# Minibinder mutations at a strand-and-loop site on arsenite methyltransferase

An isoleucine on a strand near the end of the target chain was the most distinctive residue of this site, a branched hydrocarbon side chain in a patch of sheet bordered by the N-terminal loop. The target was arsenite methyltransferase from Aspergillaceae, or possibly one domain of it.

Target sequence: MIVIHGETILDLGSGSGIDVLLAARKVGVNVQAIGVDMTKSMIELAEKNTQKAGVSNAKFIEATINSVPLPDSSVDCIISNCVVNLVPATDKPAVFKEIARLLKPGGRVAISDILARKPLPDHITKNTALYVGCVAGASEIARYEEYLEQAGFEGVLVVDTKSDLNLYKQSSYLSQSSCCGSWGSSSFRIYAIKA

The binder was a helical miniprotein of 85 residues.

Starting sequence: GLREVARALLKMIVAFDRHLDETAGLPPAEQRRRLAAKLEELFQPALRVVRRERRRGRLSAAEFRRGIALAEFVKRALQRNIDAI

Structure prediction before any mutation:
């Protein structure tokens, strides 16, 4: 999702703060780039990196991504990289509702995650070696679209970032199945706009 | 309907963002000129989708006006990125 000058941006699962610092430079000094992470040590690292970079408009908050201590309709854009996929499926609807709560009307979200094009068969999802490679645990694109729709987002755009996870040597496990060639997981970016 | 309009506007944003990255190494004046041209190029297809959905009876009159206003809002937002260069 494009970072727009003059907009407040929130990064869910900000880690060391690199994406927040890049966003802070692009949005301009009159607005804030905000990072949320549940790990105190990541917040401390991000604050050190902010000081080193000389950035004045970055802020970091220790919180879970399903309960962010910011007002309703307070941010223009939300980004998340490789974080939402880590949330248990039963808890994902709450994350998307929180995203919708935080966004201003007309605001947008961009989520980058490893996703599957089709449901993974049981022999793949139960394969421990594939699960360690995060192939077996990948969520379906259609499930993310459903979460966004239920949270009230209009229109969803899914972009393949061309990361082909089938290049893992673990693809030999997939070649023993008639469904191997059509199941590939990849890195995707999912965009949505809040009504 | 509105789903197709929203998808078209998202495509406009994503394509603009890609072009912004592709031009990052250019002198600012040249980058601004190229981005301004690209923004106009991306805006027209987005408007065509809104008009097509209205013509095909998939938007009410109110939804059509909202779709046009949203396309113009997105264009103005992207113009702010150009102006900041």
């Amino acid at each position: 999702m494009i970072v727009i000058h003059g907009e407040t941006i929130l990064d869910l699962g900000s880690g060391s703060g690199i994406d927040v610092l890049l966003a802070a430079r692009k949005v301009g000094v009159n607005v804030q780039a905000i990072g949320v992470d549940m790990t105190k040590s990541m917040i401390e690292l991000a604050e050190k990196n902010t000081q080193k970079a000389g950035v004045s408009n970055a802020k970091f908050i220790e919180a879970t991504i399903n309960s962010v201590p910011l007002p309703d309709s307070s941010v223009d854009c939300i980004i998340s990289n490789c974080v939402v996929n880590l949330v248990p499926a039963t808890d994902k609807p709450a994350v998307f509702k929180e995203i919708a709560r935080l966004l201003k009307p007309g605001g947008r979200v961009a989520i980058s995650d490893i996703l599957a094009r089709k449901p993974l068969p049981d022999h793949i999802t139960k394969n421990t070696a594939l699960y360690v490679g995060c192939v077996a645990g990948a969520s379906e694109i259609a499930r993310y679209e459903e979460y966004l729709e239920q949270a009230g987002f209009e229109g969803v755009l899914v972009v393949d970032t061309k990361s082909d996870l089938n290049l893992y040597k673990q693809s030999s496990y997939l070649s023993q199945s008639s469904c191997c060639g059509s199941w590939g997981s990849s890195s995707f970016r999912i965009y949505a706009i809040k009504a | 309907g509105l789903r197709e309009v929203a998808r078209a506007l998202l495509k406009m944003i994503v394509a603009f963002d890609r072009h912004l990255d592709e031009t990052a190494g250019l002198p600012p004046a040249e980058q601004r000129r190229r981005l301004a041209a690209k923004l106009e190029e991306l805006f027209q297809p987005a408007l065509r989708v809104v008009r097509r959905e209205r013509r095909r009876g998939r938007l009410s009159a109110a939804e059509f006006r909202r779709g046009i206003a949203l396309a113009e809002f997105v264009k103005r937002a992207l113009q702010r990125n150009i102006d900041a260069i």

Structures and outcomes were computed, not measured, with each effect judged by comparing predicted interfaces. Every mutant was built on the best design so far, called the template, and compared with it.

## 1. A84L

A84L, in the binder's third helix, was predicted to be damaging. Leucine offered more nonpolar surface than alanine and generally sits well in a helix, but neither the starting design nor this mutant could be placed on the target with confidence. There were therefore no reliable contacts to explain the loss, and the starting design remained the template.

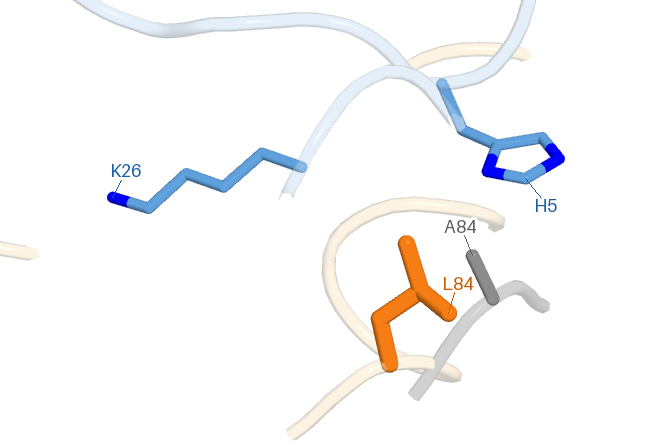
The binder's A84L mutation is shown with target His5 and Lys26, with the old side chain in gray, the new one in orange and the target's residues in blue. The close-ups each come from a single predicted structure, whose polar contacts are dashed; the text goes by what most predictions agree on, which may be fewer bonds.

## 2. R7G/D17N

With R7G/D17N, both in the first helix, predicted binding was weaker. Again the binder had no dependable position on the target. The pair removed a positive and a negative charge, and glycine may have loosened the helix, but the loss could not be assigned to either mutation. Neither was kept.

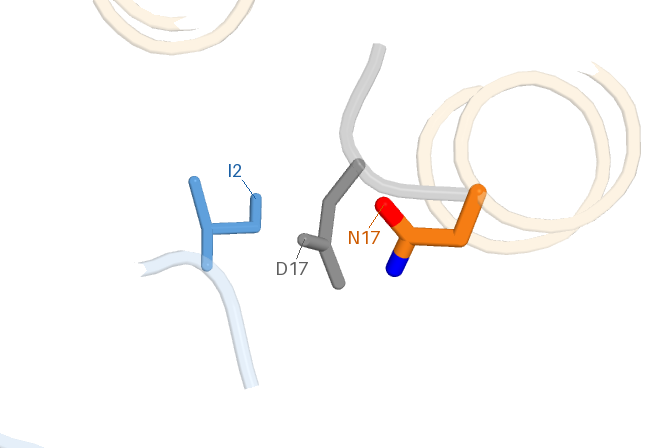
The binder's D17N mutation is shown with target Ile2.

## 3. L2M/I13F

The first-helix pair L2M/I13F gave higher predicted affinity. The binder now had a placement firm enough to interpret. Its Phe13 lay against Ile2 and Ile4 of the target's N-terminal loop and against target Arg108 on a strand, while its Met2 just grazed target Glu154.

An aromatic ring covering the isoleucines and an arginine side chain was a plausible source of the gain, but the mutations came together and neither could take the credit alone. This mutant became the template.

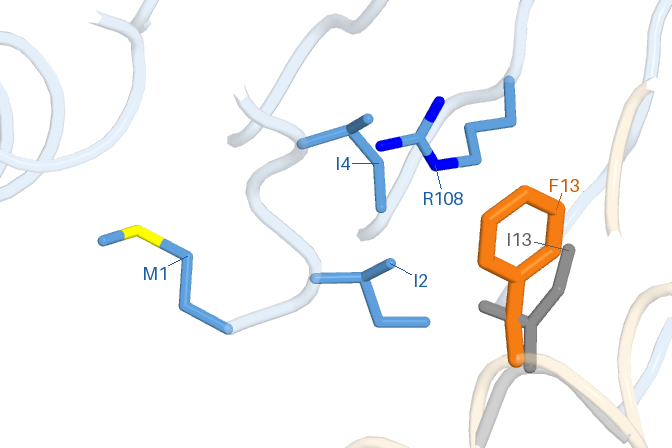
The binder's I13F mutation is shown with target Met1, Ile2, Ile4 and Arg108.

## 4. V74Y

V74Y, in the third helix, made predicted binding far stronger. The binder's Val74 had made no consistent contact with the target. Tyrosine reached across to form a hydrogen bond with the backbone of target Gly106 and to rest against target Ile193, the isoleucine near the chain's end. The binder's Ala6 also settled against Ile193.

Tyrosine probably suited the position because it combined length, a ring that could cover nonpolar surface and a hydroxyl that could meet the accessible backbone of a glycine. The mutation was carried forward.

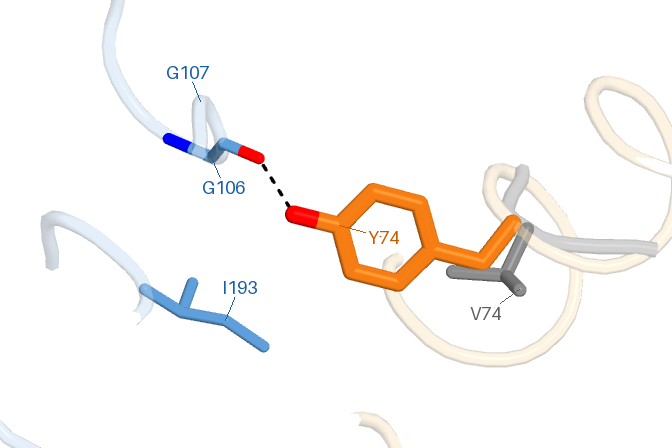
The binder's V74Y mutation is shown with target Gly106, Gly107 and Ile193.

## 5. L78E

Predicted affinity was lower for L78E, one turn further along the third helix. The binder's Leu78 had been in light contact with target Ile2 and Ile4, whereas glutamate found no lasting partner. A carboxylate is costly to shield from water, and the isoleucine side chains could offer it nothing in return, which may be why giving up such a modest contact mattered. The template kept Leu78.

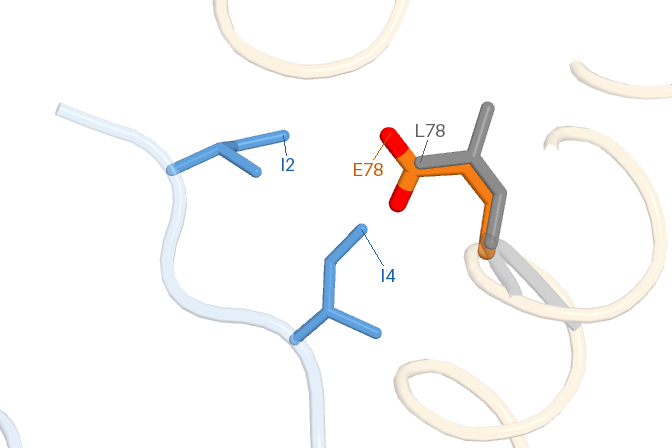
The binder's L78E mutation is shown with target Ile2 and Ile4.

## 6. R3K/N81M

R3K in the first helix and N81M in the third were together predicted to be damaging. The binder's Arg3 had only brushed target Glu154 and Gly155, and lysine formed a salt bridge with target Glu149. The binder's Tyr74 also gained contact with target Arg108.

Against this, the binder's Asn81 had been hydrogen-bonded to the backbone of target Val3 and His5 while lying against Ile4, and methionine merely skimmed target Ile2 and Val3. An amide can both donate and accept hydrogen bonds along an exposed loop, which a thioether cannot. That loss was the likelier cause, although it was not tested alone. Both mutations were dropped.

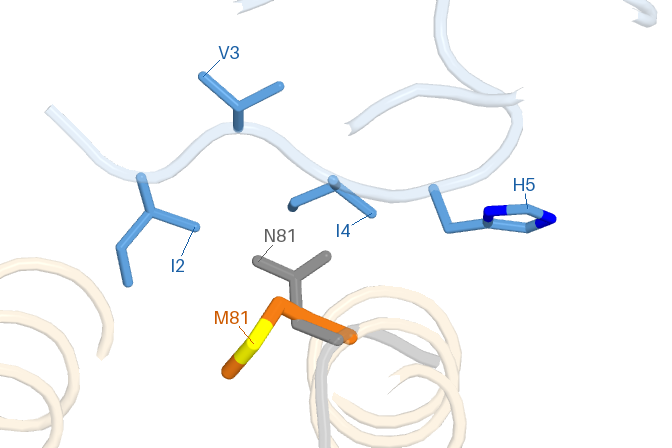
The binder's N81M mutation is shown with target Ile2, Val3, Ile4 and His5.

## 7. L9V

L9V, in the first helix, was predicted to be advantageous. The binder's Leu9 had made only glancing contact with target Ile193, yet the shorter valine fitted snugly against it. In the binder's third helix, Leu70 also closed onto Ile193, and Tyr74 onto target Arg108.

Since a smaller side chain produced more contact, leucine may have been holding the surfaces slightly apart, with valine letting both helices sit better on the sheet. Val9 joined the template.

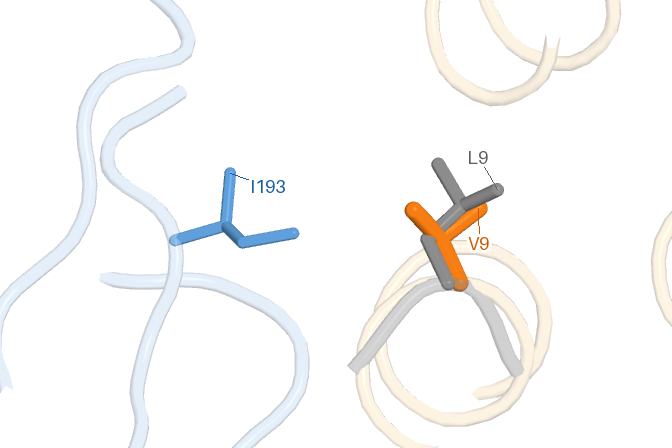
The binder's L9V mutation is shown with target Ile193.

## 8. L70W/R80S

For L70W/R80S, both in the third helix, predicted binding was far weaker. The binder's Leu70 had rested on target Ile193. Tryptophan kept that contact and spread over target Gly106, Glu154 and Ala195, while the binder's Tyr74 lost its own contact with Ile193. Further along, the binder's Arg80 had formed a hydrogen bond to the backbone of target His5, a residue that serine could scarcely reach.

The indole may have crowded the tyrosine, the missing hydrogen bond may have loosened the hold on the loop, or both. A wider footprint at one position was no guarantee of a better interface, and the template stayed as it was.

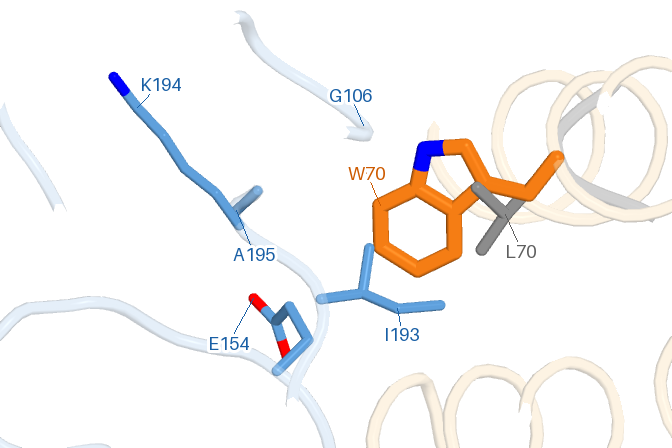
The binder's L70W mutation is shown with target Gly106, Glu154, Ile193, Lys194 and Ala195.

## 9. F13I/L20E

For F13I/L20E, both in the first helix, predicted binding was stronger. The binder's Phe13 had covered target Ile2, Ile4, Arg108 and Tyr191, and the restored isoleucine kept only Ile2. The binder's Leu20 had had no regular partner on the target, but Glu20 formed a salt bridge with Lys26 on a target helix. Meanwhile the binder's Tyr74 and Leu78 both came to lie against target Ile4, and Tyr74 gave up Ile193.

The new charge pair may have driven the gain, or removing the ring may have let the third helix take over Ile4. In either case phenylalanine was not essential at binder position 13. Both mutations were carried forward.

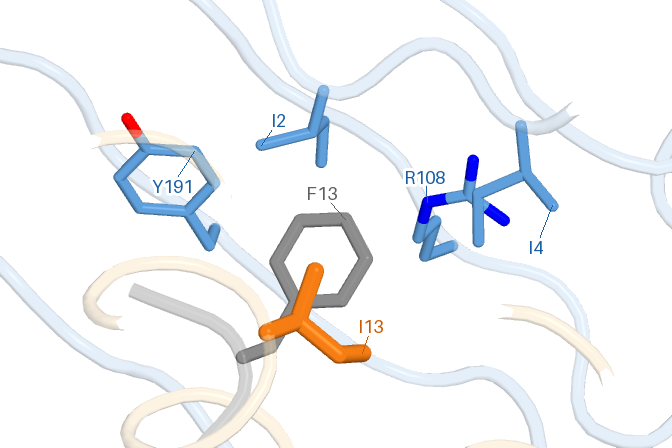
The binder's F13I mutation is shown with target Ile2, Ile4, Arg108 and Tyr191.

## 10. A6G/H19F

A6G/H19F, in the first helix, was predicted to be tolerated, with little change either way. The binder's Ala6 had sat against target Glu154 and Ile193, while glycine made only faint contact with target Gly155 and Ile193. Binder position 19 had no steady contact as either histidine or phenylalanine. The binder's Leu10 picked up target Val156, which perhaps offset the lost methyl group. With no clear gain, the template was retained.

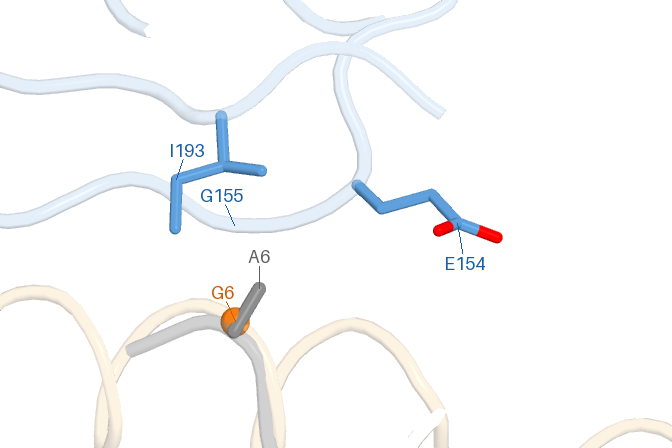
The binder's A6G mutation is shown with target Glu154, Gly155 and Ile193.

## 11. A77Y/R80L

The third-helix pair A77Y/R80L gave much lower predicted affinity. The binder's Ala77 had fitted against target Ile4, and tyrosine extended that contact to target Glu7. Leucine at binder position 80 could not replace arginine's hydrogen bond to the backbone of target His5 and only grazed that residue. Further away, the binder's Ala6 lost its seat on target Ile193.

That distant loss suggested that bulk beside the loop had shifted the binder, though this could not be separated from the loss of the hydrogen bond. Neither mutation was kept.

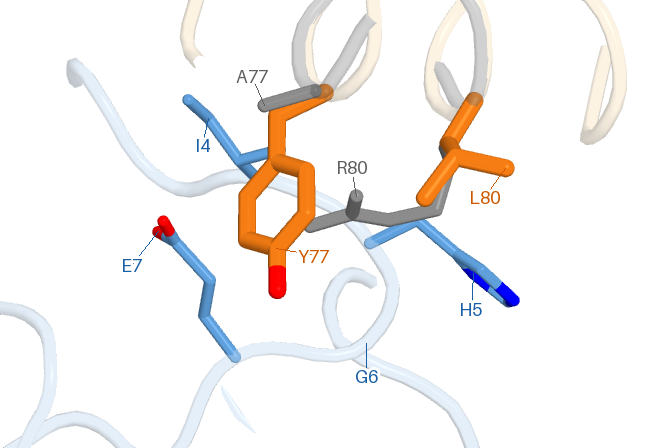
The binder's A77Y/R80L mutations are shown with target Ile4, His5, Gly6 and Glu7.

## 12. R3H

R3H, near the start of the first helix, left predicted affinity essentially unchanged. The binder's Arg3 had loosely touched target Glu149, Glu154 and Gly155, and histidine made a hydrogen bond to the backbone of Gly155. If this position lay at the exposed rim, the new bond may have done little more than replace one to water. The template kept Arg3.

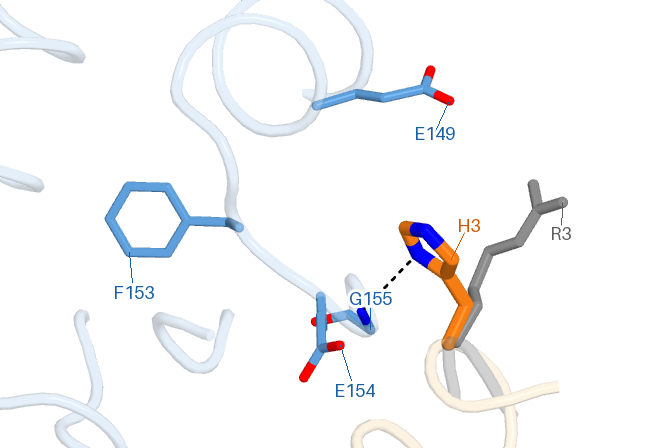
The binder's R3H mutation is shown with target Glu149, Phe153, Glu154 and Gly155.

## 13. V9L/A77L

V9L in the first helix, combined with A77L in the third, was predicted to be severely damaging. Leucine at binder position 9 again made only marginal contact with target Ile193, where valine had fitted closely. The binder's Leu77, like the earlier tyrosine, kept target Ile4 and added Glu7. The binder's Ala6 and Leu70 both came away from Ile193, and its Met2 from target Glu154.

Undoing the favorable L9V mutation probably explained part of the loss. Its size hinted that bulk at binder position 77 contributed too, although that position was never changed alone. The template was unchanged.

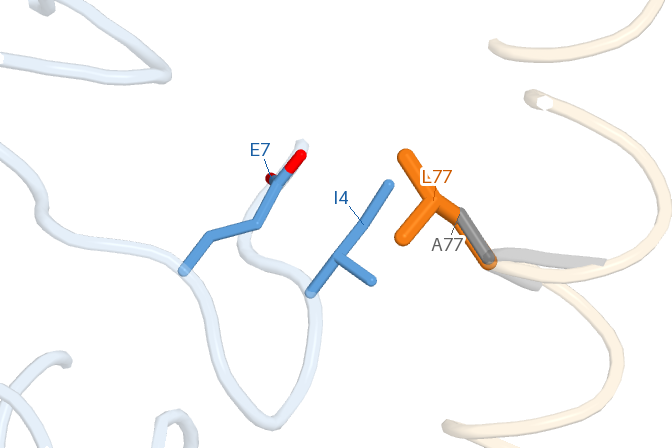
The binder's A77L mutation is shown with target Ile4 and Glu7.

## 14. R3N/Q31R

With R3N in the first helix and Q31R in the second, predicted binding was about the same. Like histidine before it, the binder's Asn3 traded arginine's loose contacts for a hydrogen bond to the backbone of target Gly155. The binder's Arg7 gained contact with Gly155, while its Met2 lost target Glu154, and these small exchanges may have cancelled. Neither glutamine nor arginine at binder position 31 engaged the target consistently. The mutations were not adopted.

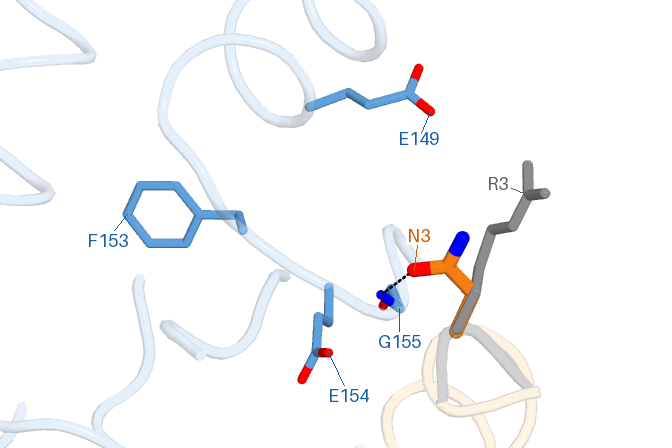
The binder's R3N mutation is shown with target Glu149, Phe153, Glu154 and Gly155.

## 15. R66I

R66I, in the third helix, lowered predicted affinity. The binder's Arg66 had formed a salt bridge with target Glu154, and the short, uncharged isoleucine made no stable contact. The binder's Met2 also slipped off Glu154, and its Ala6 off target Ile193, suggesting that the salt bridge had helped to position the first helix as well. Arg66 was retained.

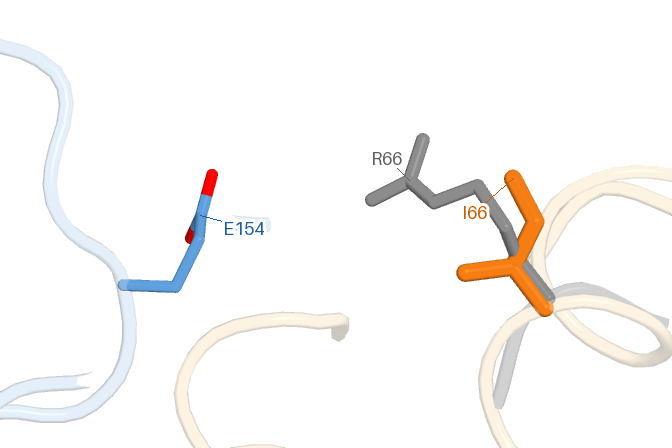
The binder's R66I mutation is shown with target Glu154.

## The best design and what the target favored

The best design was mutant 9, which differed from the start by L2M/L9V/L20E/V74Y. Its predicted binding was far stronger than that of the starting design, and its interface was modelled with confidence.

Final sequence: GMREVARAVLKMIVAFDRHEDETAGLPPAEQRRRLAAKLEELFQPALRVVRRERRRGRLSAAEFRRGIALAEFYKRALQRNIDAI

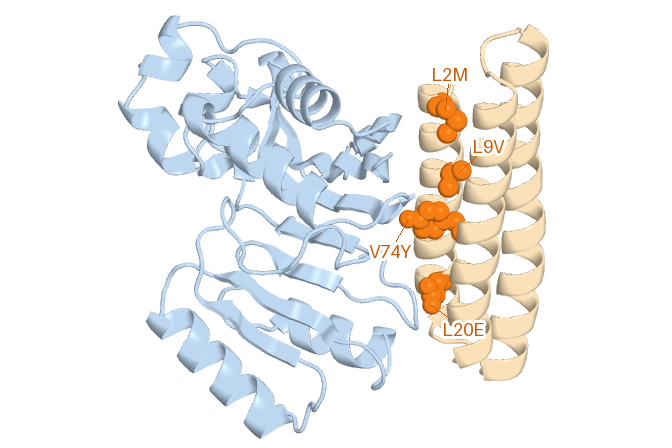
The whole final complex is shown with the target in pale blue, the binder in pale orange and the side chains that differ from the start as orange spheres.

Over the target's sheet, the predictions favored nonpolar side chains of modest size. The binder's Ala6, Val9, Leu10 and Leu70 gathered around target Ile193, with valine preferred to leucine at position 9. Its Leu10 and Val14 also covered target Leu157 and Tyr191, although those positions were never varied. The clearest single gain came from the binder's Tyr74, which in the final model bonded to the backbone of target Gly106 and lay against target Ile4 and Arg108.

Along the target's N-terminal loop, the favored design placed its Ile13, Ala77 and Leu78 against the isoleucines and used Arg80 and Asn81 to hydrogen-bond to the backbone. Complementary charges completed the interface, with binder Arg66 meeting target Glu154 and binder Glu20 meeting target Lys26, though only the former was tested alone. Binder position 3 accepted arginine, histidine or asparagine with little predicted difference.

The predictions argued against an acid at binder position 78 and against losing the salt bridge at 66. Less certainly, because the mutations came in pairs, they also disfavored bulky side chains at binder positions 70 and 77, and replacements at 80 and 81 that gave up the hydrogen bonds to the loop's backbone.